# Shaping a nanobody loop against an SCP domain

An arginine at the tail of the target's chain lies beside an aspartate and a histidine, forming a charged corner of the binding site. The target is an SCP domain-containing protein from Halalkalibacillus sediminis, and the binder is a nanobody. Every structure and outcome here is computed; none is measured.

Target sequence: MSKDFSDYVVNENYTHVGVGYEEGGEYGHYWTVYFIEHQPEENIQSFEKEVFHLVNERREEHGLEPLKYDFELANVAREKSRDMRDSEYFAHESPNYGPPHEMINQFDIPNSGSAENIAAGQRTPEEVMEGWMNSDGHRANILHEDLTHIGVGYTQGGPYRTYWTQMFVRR

Starting nanobody: EVQLVESGGGLVQAGGSLRLSCAASGSFSSDATMGWYRQAPGKQRVVVASITSGGTTNYSNSVKGRFTISRDNAKNTVYLQMNSLKPEDTAVYYCWLLAGPTIFYWGQGTQVTVSS

The predicted pose of the binder on its target:
């Protein structure tokens, strides 16, 4: 098993979005996140993880505590990206789930506050983070001192070819 | 940092009235929208009412005509006057604040119980 999955074993929040690969001492790798993961799914989770890493780099540069990753919130963020792709809209308010705070609550994510950033069309985590950090409103969410957890959702397809969602909560 | 503190809940007989208050503190935009949600036992949180900084109000159909939302911008306080209360109004009432395009806060809630 690759070292990329050690975070999942340590964090109980990983149980539902986890990968189907068990640890072994052997090699030959793989890249891999299995059970039903395919290389496109591995790329999706890799991009989501890199966005999370980049967020915490920017927070550290600004003297802020790192956000904790919440995999259930990431499932909601991924659903938002898929919703925008599949229902062909680009807006915080979903025709299926309503505004971000209502969507987050519908999925029973504990919080006393929330925020959302979305993007479409960017090809890499670095491109999307640059875009968000160059926007006052998006940057304010990333650097908000009241927020404690983040989940990231990325998907491919649809009119803009990529969709990205960051969801944040105060817990 | 942003804190919302609700008060005014309690037990009241059907047909009675209660006034809820919610004081907001901390750093947030003066044009924030404030409002109330409620959550009855075993149900999802639902909108009750909202009010913009300019005084524009919205109400759910279930409370329109019975509840009145108002705010004091100088005190960052929102009020909910609840008249003609019914047992189905029994819920935890949460104050909320929309501080930016997507930044949203909730209070801890105050219990309202309407006995028949």
């Amino acid at each position: 098993m690759s070292k990329d999955f050690s975070d999942y074993v340590v964090n109980e929040n990983y149980t539902h979005v986890g990968v189907g690969y068990e640890e072994g001492g052997e090699y030959g790798h793989y890249w891999t996140v299995y059970f039903i993961e395919h290389q496109p799914e591995e790329n999706i989770q890799s991009f989501e993880k890199e966005v999370f890493h980049l967020v915490n780099e920017r927070r550290e540069e600004h003297g802020l505590e790192p956000l904790k990753y919440d995999f259930e919130l990431a499932n909601v963020a991924r659903e938002k990206s898929r919703d925008m792709r599949d229902s062909e809209y680009f807006a915080h308010e979903s025709p299926n789930y309503g505004p971000p705070h209502e969507m987050i609550n519908q999925f029973d994510i504990p919080n006393s506050g929330s925020a959302e950033n979305i993007a479409a069309g960017q090809r890499t985590p670095e491109e999307v983070m640059e875009g968000w950090m160059n926007s006052d409103g998006h940057r304010a969410n990333i650097l908000h001192e009241d927020l404690t957890h983040i989940g990231v959702g990325y998907t491919q397809g649809g009119p803009y070819r990529t969709y990205w969602t960051q969801m944040f909560v105060r817990r | 940092e942003v804190q919302l503190v609700e008060s005014g809940g309690g037990l009241v007989q059907a047909g009675g009235s209660l006034r809820l208050s919610c004081a907001a503190s901390g750093s947030f935009s003066s044009d924030a929208t404030m409002g109330w949600y409620r959550q009855a036992p075993g149900k999802q949180r639902v909108v009750v009412a909202s009010i913009t900084s300019g005084g524009t109000t919205n109400y759910s159909n279930s409370v329109k005509g019975r509840f009145t939302i108002s705010r004091d911008n100088a005190k960052n306080t929102v009020y909910l006057q609840m008249n003609s209360l019914k047992p189905e109004d029994t819920a935890v009432y949460y104050c909320w604040l929309l501080a930016g395009p997507t930044i949203f806060y909730w209070g801890q809630g105050t219990q309202v119980t309407v006995s028949s």

Numbering runs sequentially along each chain, without an antibody numbering scheme. The binder's CDR3 loop lays Thr102, Ile103, Phe104 and Tyr105 along a target strand running from Ser112 to Glu116, with Tyr105 reaching the corner formed by the target's His144, Asp146 and Arg170. Each variant edits the binder and is compared with the reference, the best design so far.

## 1. Y105E

Q: What happens when glutamate replaces Tyr105?

A: The edit is predicted to impair binding greatly. Tyrosine hydrogen-bonds to the target's His144 and Asp146 and rests against Asp146 and Arg170. With glutamate, no reliable pose emerges. Losing the ring and bringing negative charge near Asp146 may both contribute.

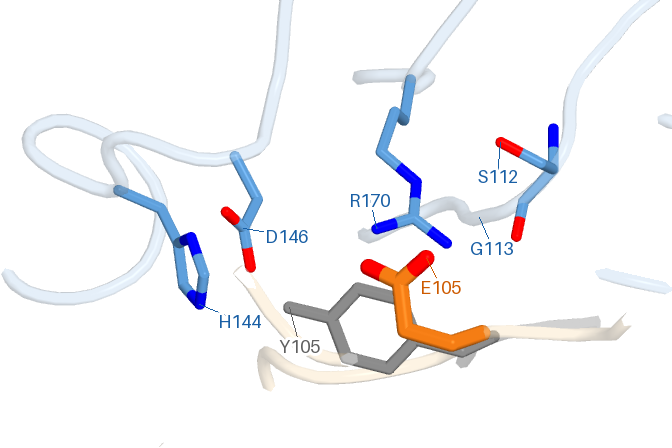
Y105E is overlaid on the reference pose near target His144, Asp146 and Arg170, with the old side chain gray, the new one orange and target residues blue. These views use one predicted model apiece and draw its polar contacts as dashes; some don't hold up in repeat predictions, and the text doesn't count them.

## 2. F104L

Q: Can leucine stand in for Phe104?

A: A large loss of binding is predicted. Phenylalanine leans on target His101 while its backbone pairs with target Ser114. The leucine variant cannot be placed confidently, so its contacts offer no explanation.

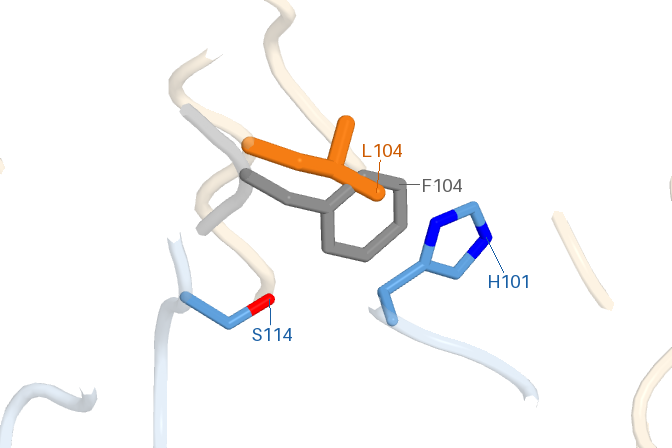
F104L is shown with target His101 and Ser114.

## 3. Y105F

Q: What does removing the hydroxyl from Tyr105 do?

A: It is predicted to improve binding greatly, and this variant becomes the reference. The hydrogen bonds disappear, but the ring now contacts target Gly113 and His144 as well as Asp146 and Arg170. An unfavorable approach between binder Glu1 and target Asp146 also goes. Ring packing seems to count for more here than the hydroxyl.

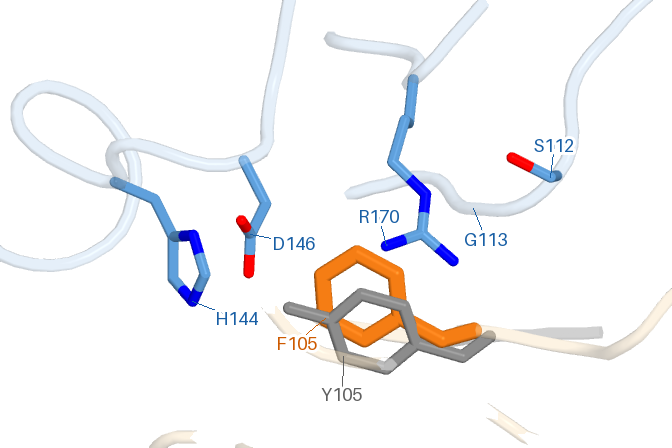
Y105F is shown with target Gly113, His144, Asp146 and Arg170.

## 4. T102Y

Q: How does tyrosine fare in place of Thr102?

A: Predicted binding is sharply impaired. Threonine touches target His92 and Glu116, and hydrogen-bonds to the Glu116 backbone and to Asn141. Tyrosine rests on His92 and Pro100 and makes neither bond, probably because its hydroxyl sits too far out.

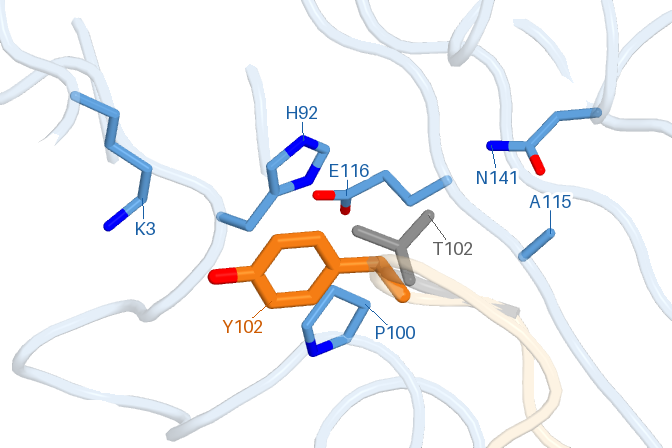
T102Y is shown with target His92, Pro100, Glu116 and Asn141.

## 5. F104K

Q: What if Phe104 becomes a positively charged lysine?

A: Binding is predicted to stay about the same, and the edit is not kept. Lysine preserves the contact with target His101 and the backbone pairing with Ser114, while binder Ile103 and Phe105 gain contact with target Leu147. Position 104 apparently does not require a ring.

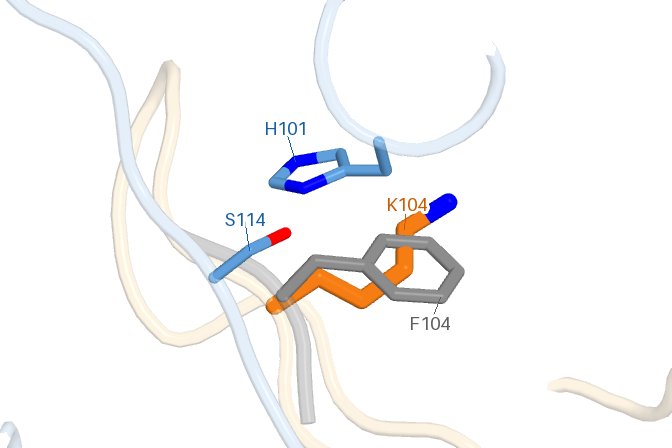
F104K is shown beside target His101 and Ser114.

## 6. F105S

Q: What follows from shrinking Phe105 to serine?

A: This is predicted to impair binding severely. No dependable pose is found, and serine is probably too short to cover the target surface that the ring spans from Gly113 to Arg170.

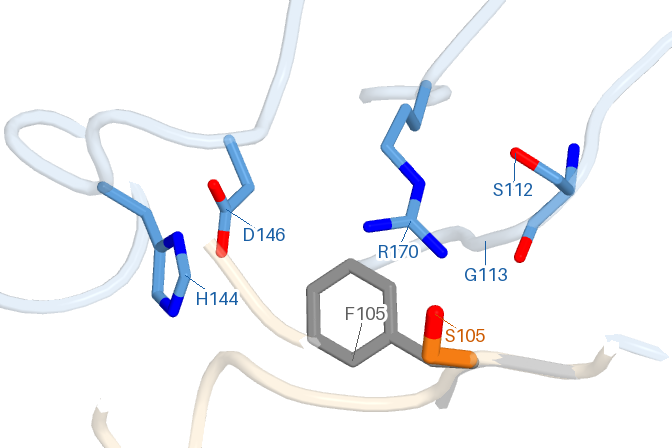
F105S is overlaid on the reference pose near target Gly113, His144, Asp146 and Arg170.

## 7. F105D

Q: How does aspartate do at position 105?

A: The prediction is for heavily impaired binding. As with glutamate, the pose is uncertain. Target Arg170 might offer a salt bridge, but that prospect seems not to offset the missing ring and the like charge of Asp146.

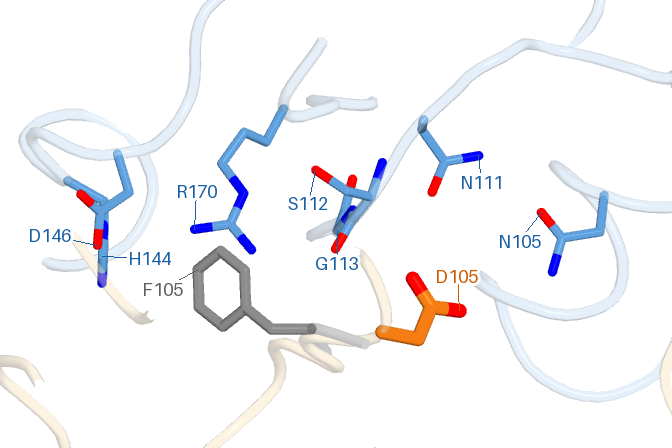
F105D is overlaid on the reference pose near target His144, Asp146 and Arg170.

## 8. T102W

Q: What does tryptophan do in place of Thr102?

A: It is predicted to impair binding, though less than tyrosine. The indole lies against target His92, Pro99 and Pro100, giving up the hydrogen bonds to Glu116 and Asn141. The added surface appears not to repay that loss.

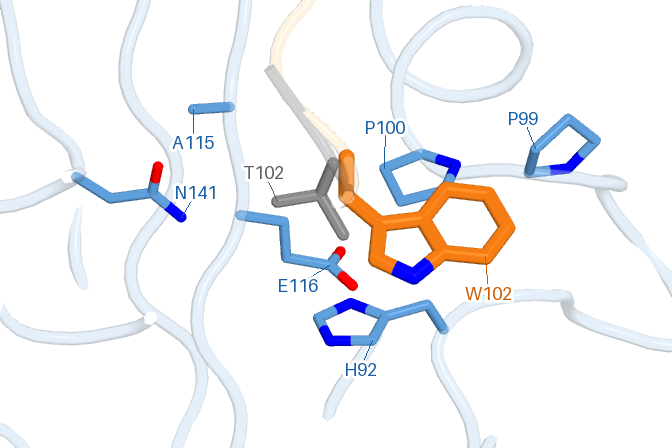
T102W is shown with target His92, Pro99, Pro100, Glu116 and Asn141.

## 9. F105Q

Q: Can neutral, polar glutamine replace Phe105?

A: Binding is predicted to suffer greatly. The ring's contacts give way to an unreliable pose. Since glutamine is uncharged, repulsion alone is unlikely to explain the losses at this position.

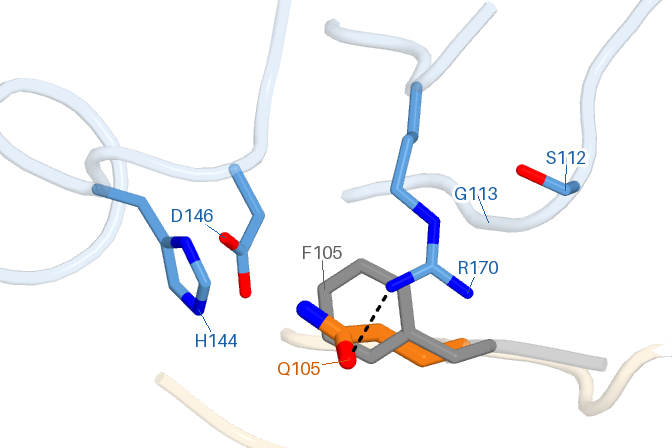
F105Q is shown with target Gly113, His144, Asp146 and Arg170.

## 10. I103L

Q: What happens when Ile103 becomes its isomer, leucine?

A: A large improvement in binding is predicted, making this the reference, with Y105F retained. Leucine keeps contact with target His144 and lets go of Ala115, which binder Thr102 now touches. The backbone of binder Ser27 gains a hydrogen bond to His144. Moving the side chain's branch outward may let its neighbors settle better.

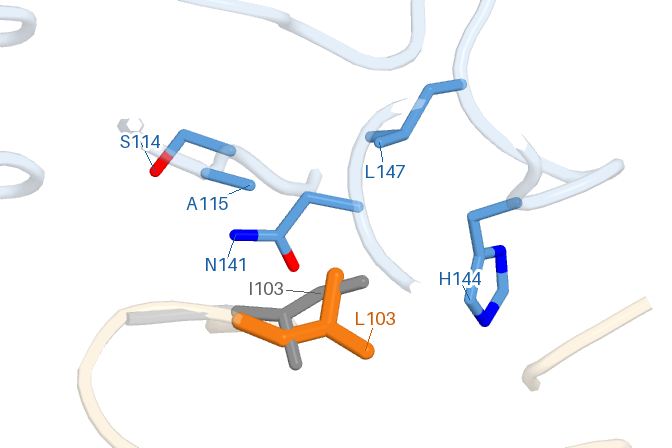
I103L is shown with target Ala115, His144 and Leu147.

## 11. F105L

Q: Can hydrophobic leucine take over from Phe105?

A: The edit is predicted to impair binding greatly. Of the ring's four target partners, only Arg170 remains. Binder Glu1 again nears the like charge of target Asp146, and binder Ser27 loses its hydrogen bond. A flat ring seems to matter beyond hydrophobicity alone.

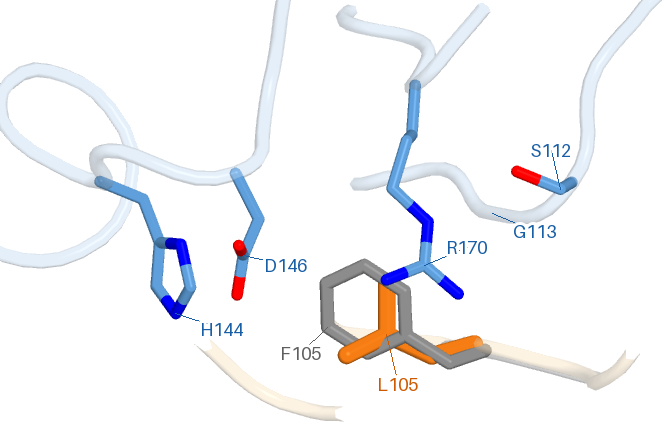
F105L is shown with target Gly113, His144, Asp146 and Arg170.

## 12. L103W

Q: What comes of enlarging Leu103 to tryptophan?

A: Predicted binding is much impaired. Tryptophan still touches target His144 and adds a hydrogen bond to Asn141, but binder Ser27 and Phe105 both lose their hold on His144. The bulky indole may displace its neighbors.

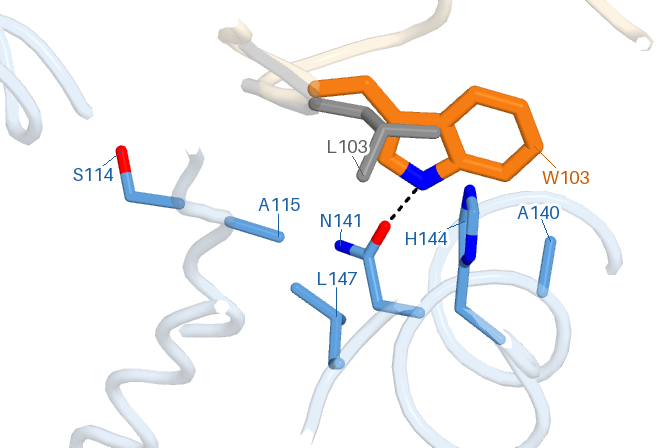
L103W is shown with target Asn141, His144 and Leu147.

## 13. T102R

Q: How does arginine fare at position 102?

A: It is predicted to impair binding sharply. Arginine keeps contact with target His92 and Pro100, but loses Ala115, Glu116 and both of threonine's hydrogen bonds. Despite its charge, it forms no salt bridge with Glu116.

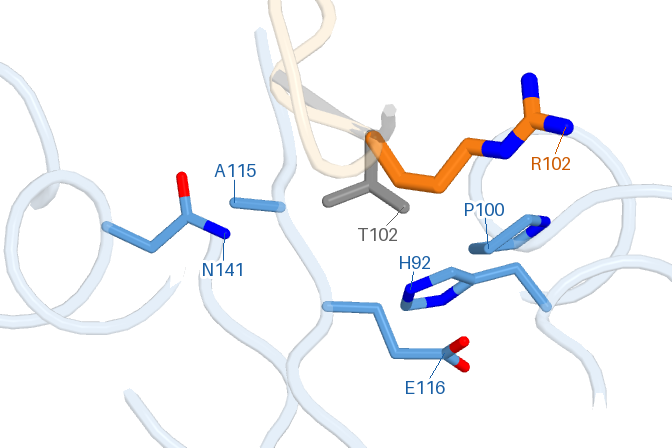
T102R is shown with target His92, Pro100, Ala115, Glu116 and Asn141.

## 14. F105V

Q: What if compact, branched valine replaces Phe105?

A: A steep fall in binding is predicted. Valine only grazes target Ser112, Gly113 and Arg170, and binder Ser27 loses its bond to His144. This side chain probably lacks the reach to cover the corner.

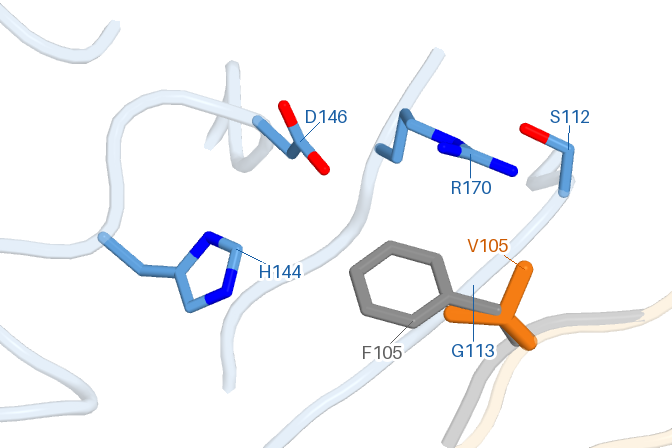
F105V is shown with target Ser112, Gly113 and Arg170.

## 15. F104N

Q: What does a small amide do in place of Phe104?

A: Asparagine is predicted to improve binding, and joins Y105F and I103L in the reference. It keeps the target His101 contact and the Ser114 backbone pairing, and adds hydrogen bonds to both the backbone and side chain of Ser114. Binder Tyr37 and Gln44 gain contacts with target Glu102 and Gln106, respectively. These gains plausibly outweigh the loss of binder Ser27's bond and of Phe105's contacts with target Gly113 and His144.

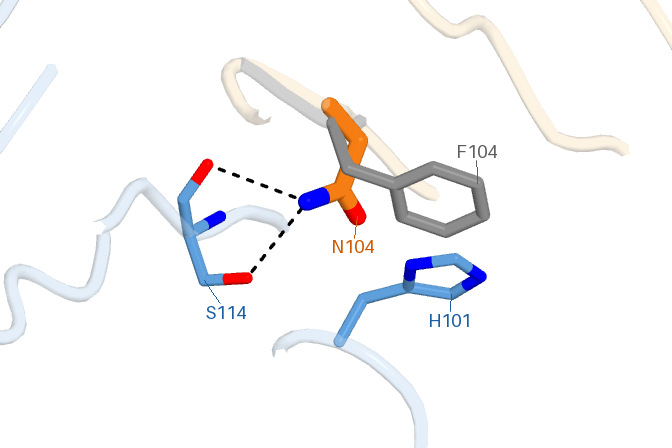
F104N is shown with target His101 and Ser114.

## 16. T102I

Q: Can isoleucine, branched like threonine, replace Thr102?

A: The change is predicted to impair binding. Isoleucine touches the same target residues, His92, Pro100, Ala115 and Glu116, but cannot make the side-chain hydrogen bond to the Glu116 backbone. Binder Leu103 also loses contact with Ala115. The close match in packing suggests that threonine's hydroxyl matters.

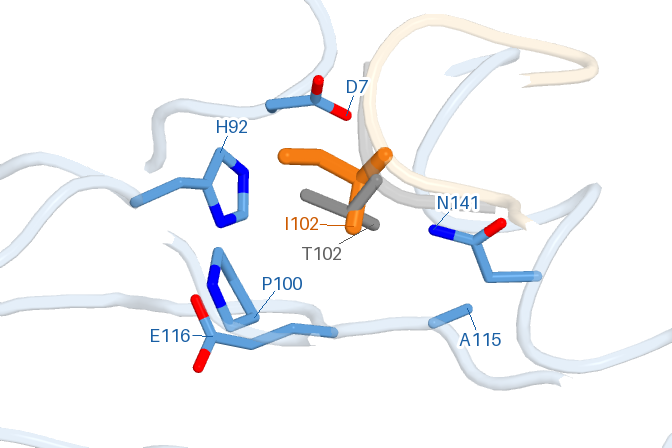
T102I is shown with target His92, Pro100, Ala115 and Glu116.

## 17. L103G

Q: What happens if Leu103 loses its side chain?

A: Glycine is predicted to impair binding severely. In the current reference, leucine nestles against target Ala115, His144 and Leu147, whereas glycine merely brushes Ser114 and Ala115. The edit probably leaves a gap and loosens the loop.

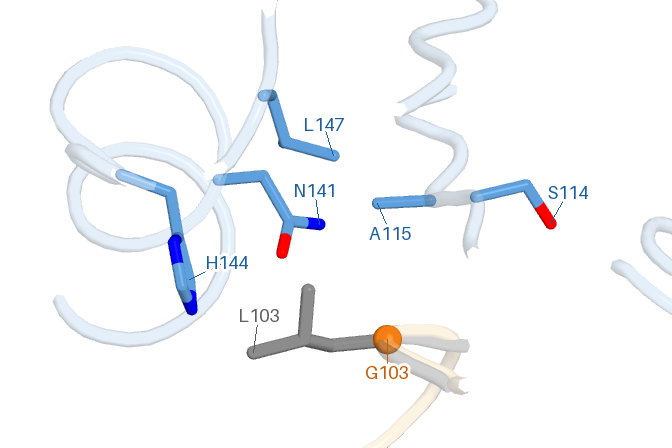
L103G is shown with target Ser114, Ala115, His144 and Leu147.

## 18. F105L

Q: How does leucine at 105 fare with Asn104 beside it?

A: Once more, binding is predicted to be greatly impaired. The ring's packing on target Asp146 and Arg170 gives way to faint contact with Ser112, Gly113 and Arg170. Binder Asn104 trades its two added Ser114 bonds for one to target His101, suggesting that the ring also helps position its neighbor.

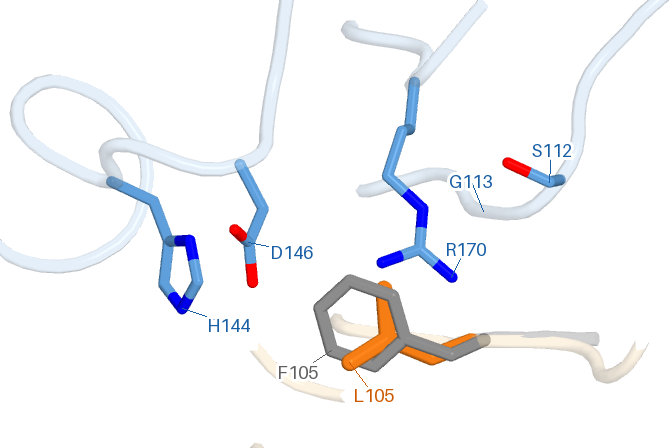
F105L is shown with target Ser112, Gly113, Asp146 and Arg170.

## What this target wants

The best design is variant 15, carrying I103L + F104N + Y105F. Its modelled interface is confident, and it is predicted to bind far better than the starting nanobody.

Final nanobody: EVQLVESGGGLVQAGGSLRLSCAASGSFSSDATMGWYRQAPGKQRVVVASITSGGTTNYSNSVKGRFTISRDNAKNTVYLQMNSLKPEDTAVYYCWLLAGPTLNFWGQGTQVTVSS

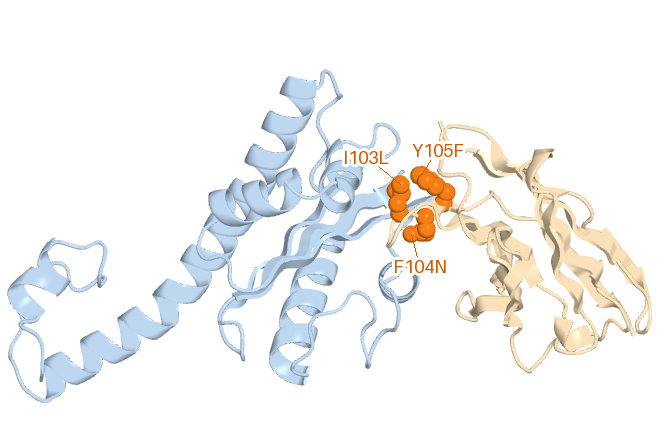
The final complex shows the target in pale blue, the binder in pale orange and the side chains changed from the start as orange spheres.

The predictions favor an interface carried by binder positions 102 to 105, backed by framework contacts from Glu1, Val2, Tyr37, Gln44 and Trp106 that no variant tests directly.

At 102, they favor threonine, whose short reach places a hydroxyl on the target's Glu116 backbone; aromatics, arginine and isoleucine all do worse. At 103, they favor leucine, a medium hydrophobe against target Ala115, His144 and Leu147, over isoleucine and the size extremes of glycine and tryptophan. At 104, they favor asparagine, which reinforces the backbone pairing with target Ser114; phenylalanine and lysine are tolerated, but leucine is best avoided.

At 105, they favor phenylalanine's plain aromatic ring against target Asp146 and Arg170. Although that corner is charged, tyrosine does much less well there, and every acidic, polar or aliphatic replacement tried is predicted to impair binding greatly.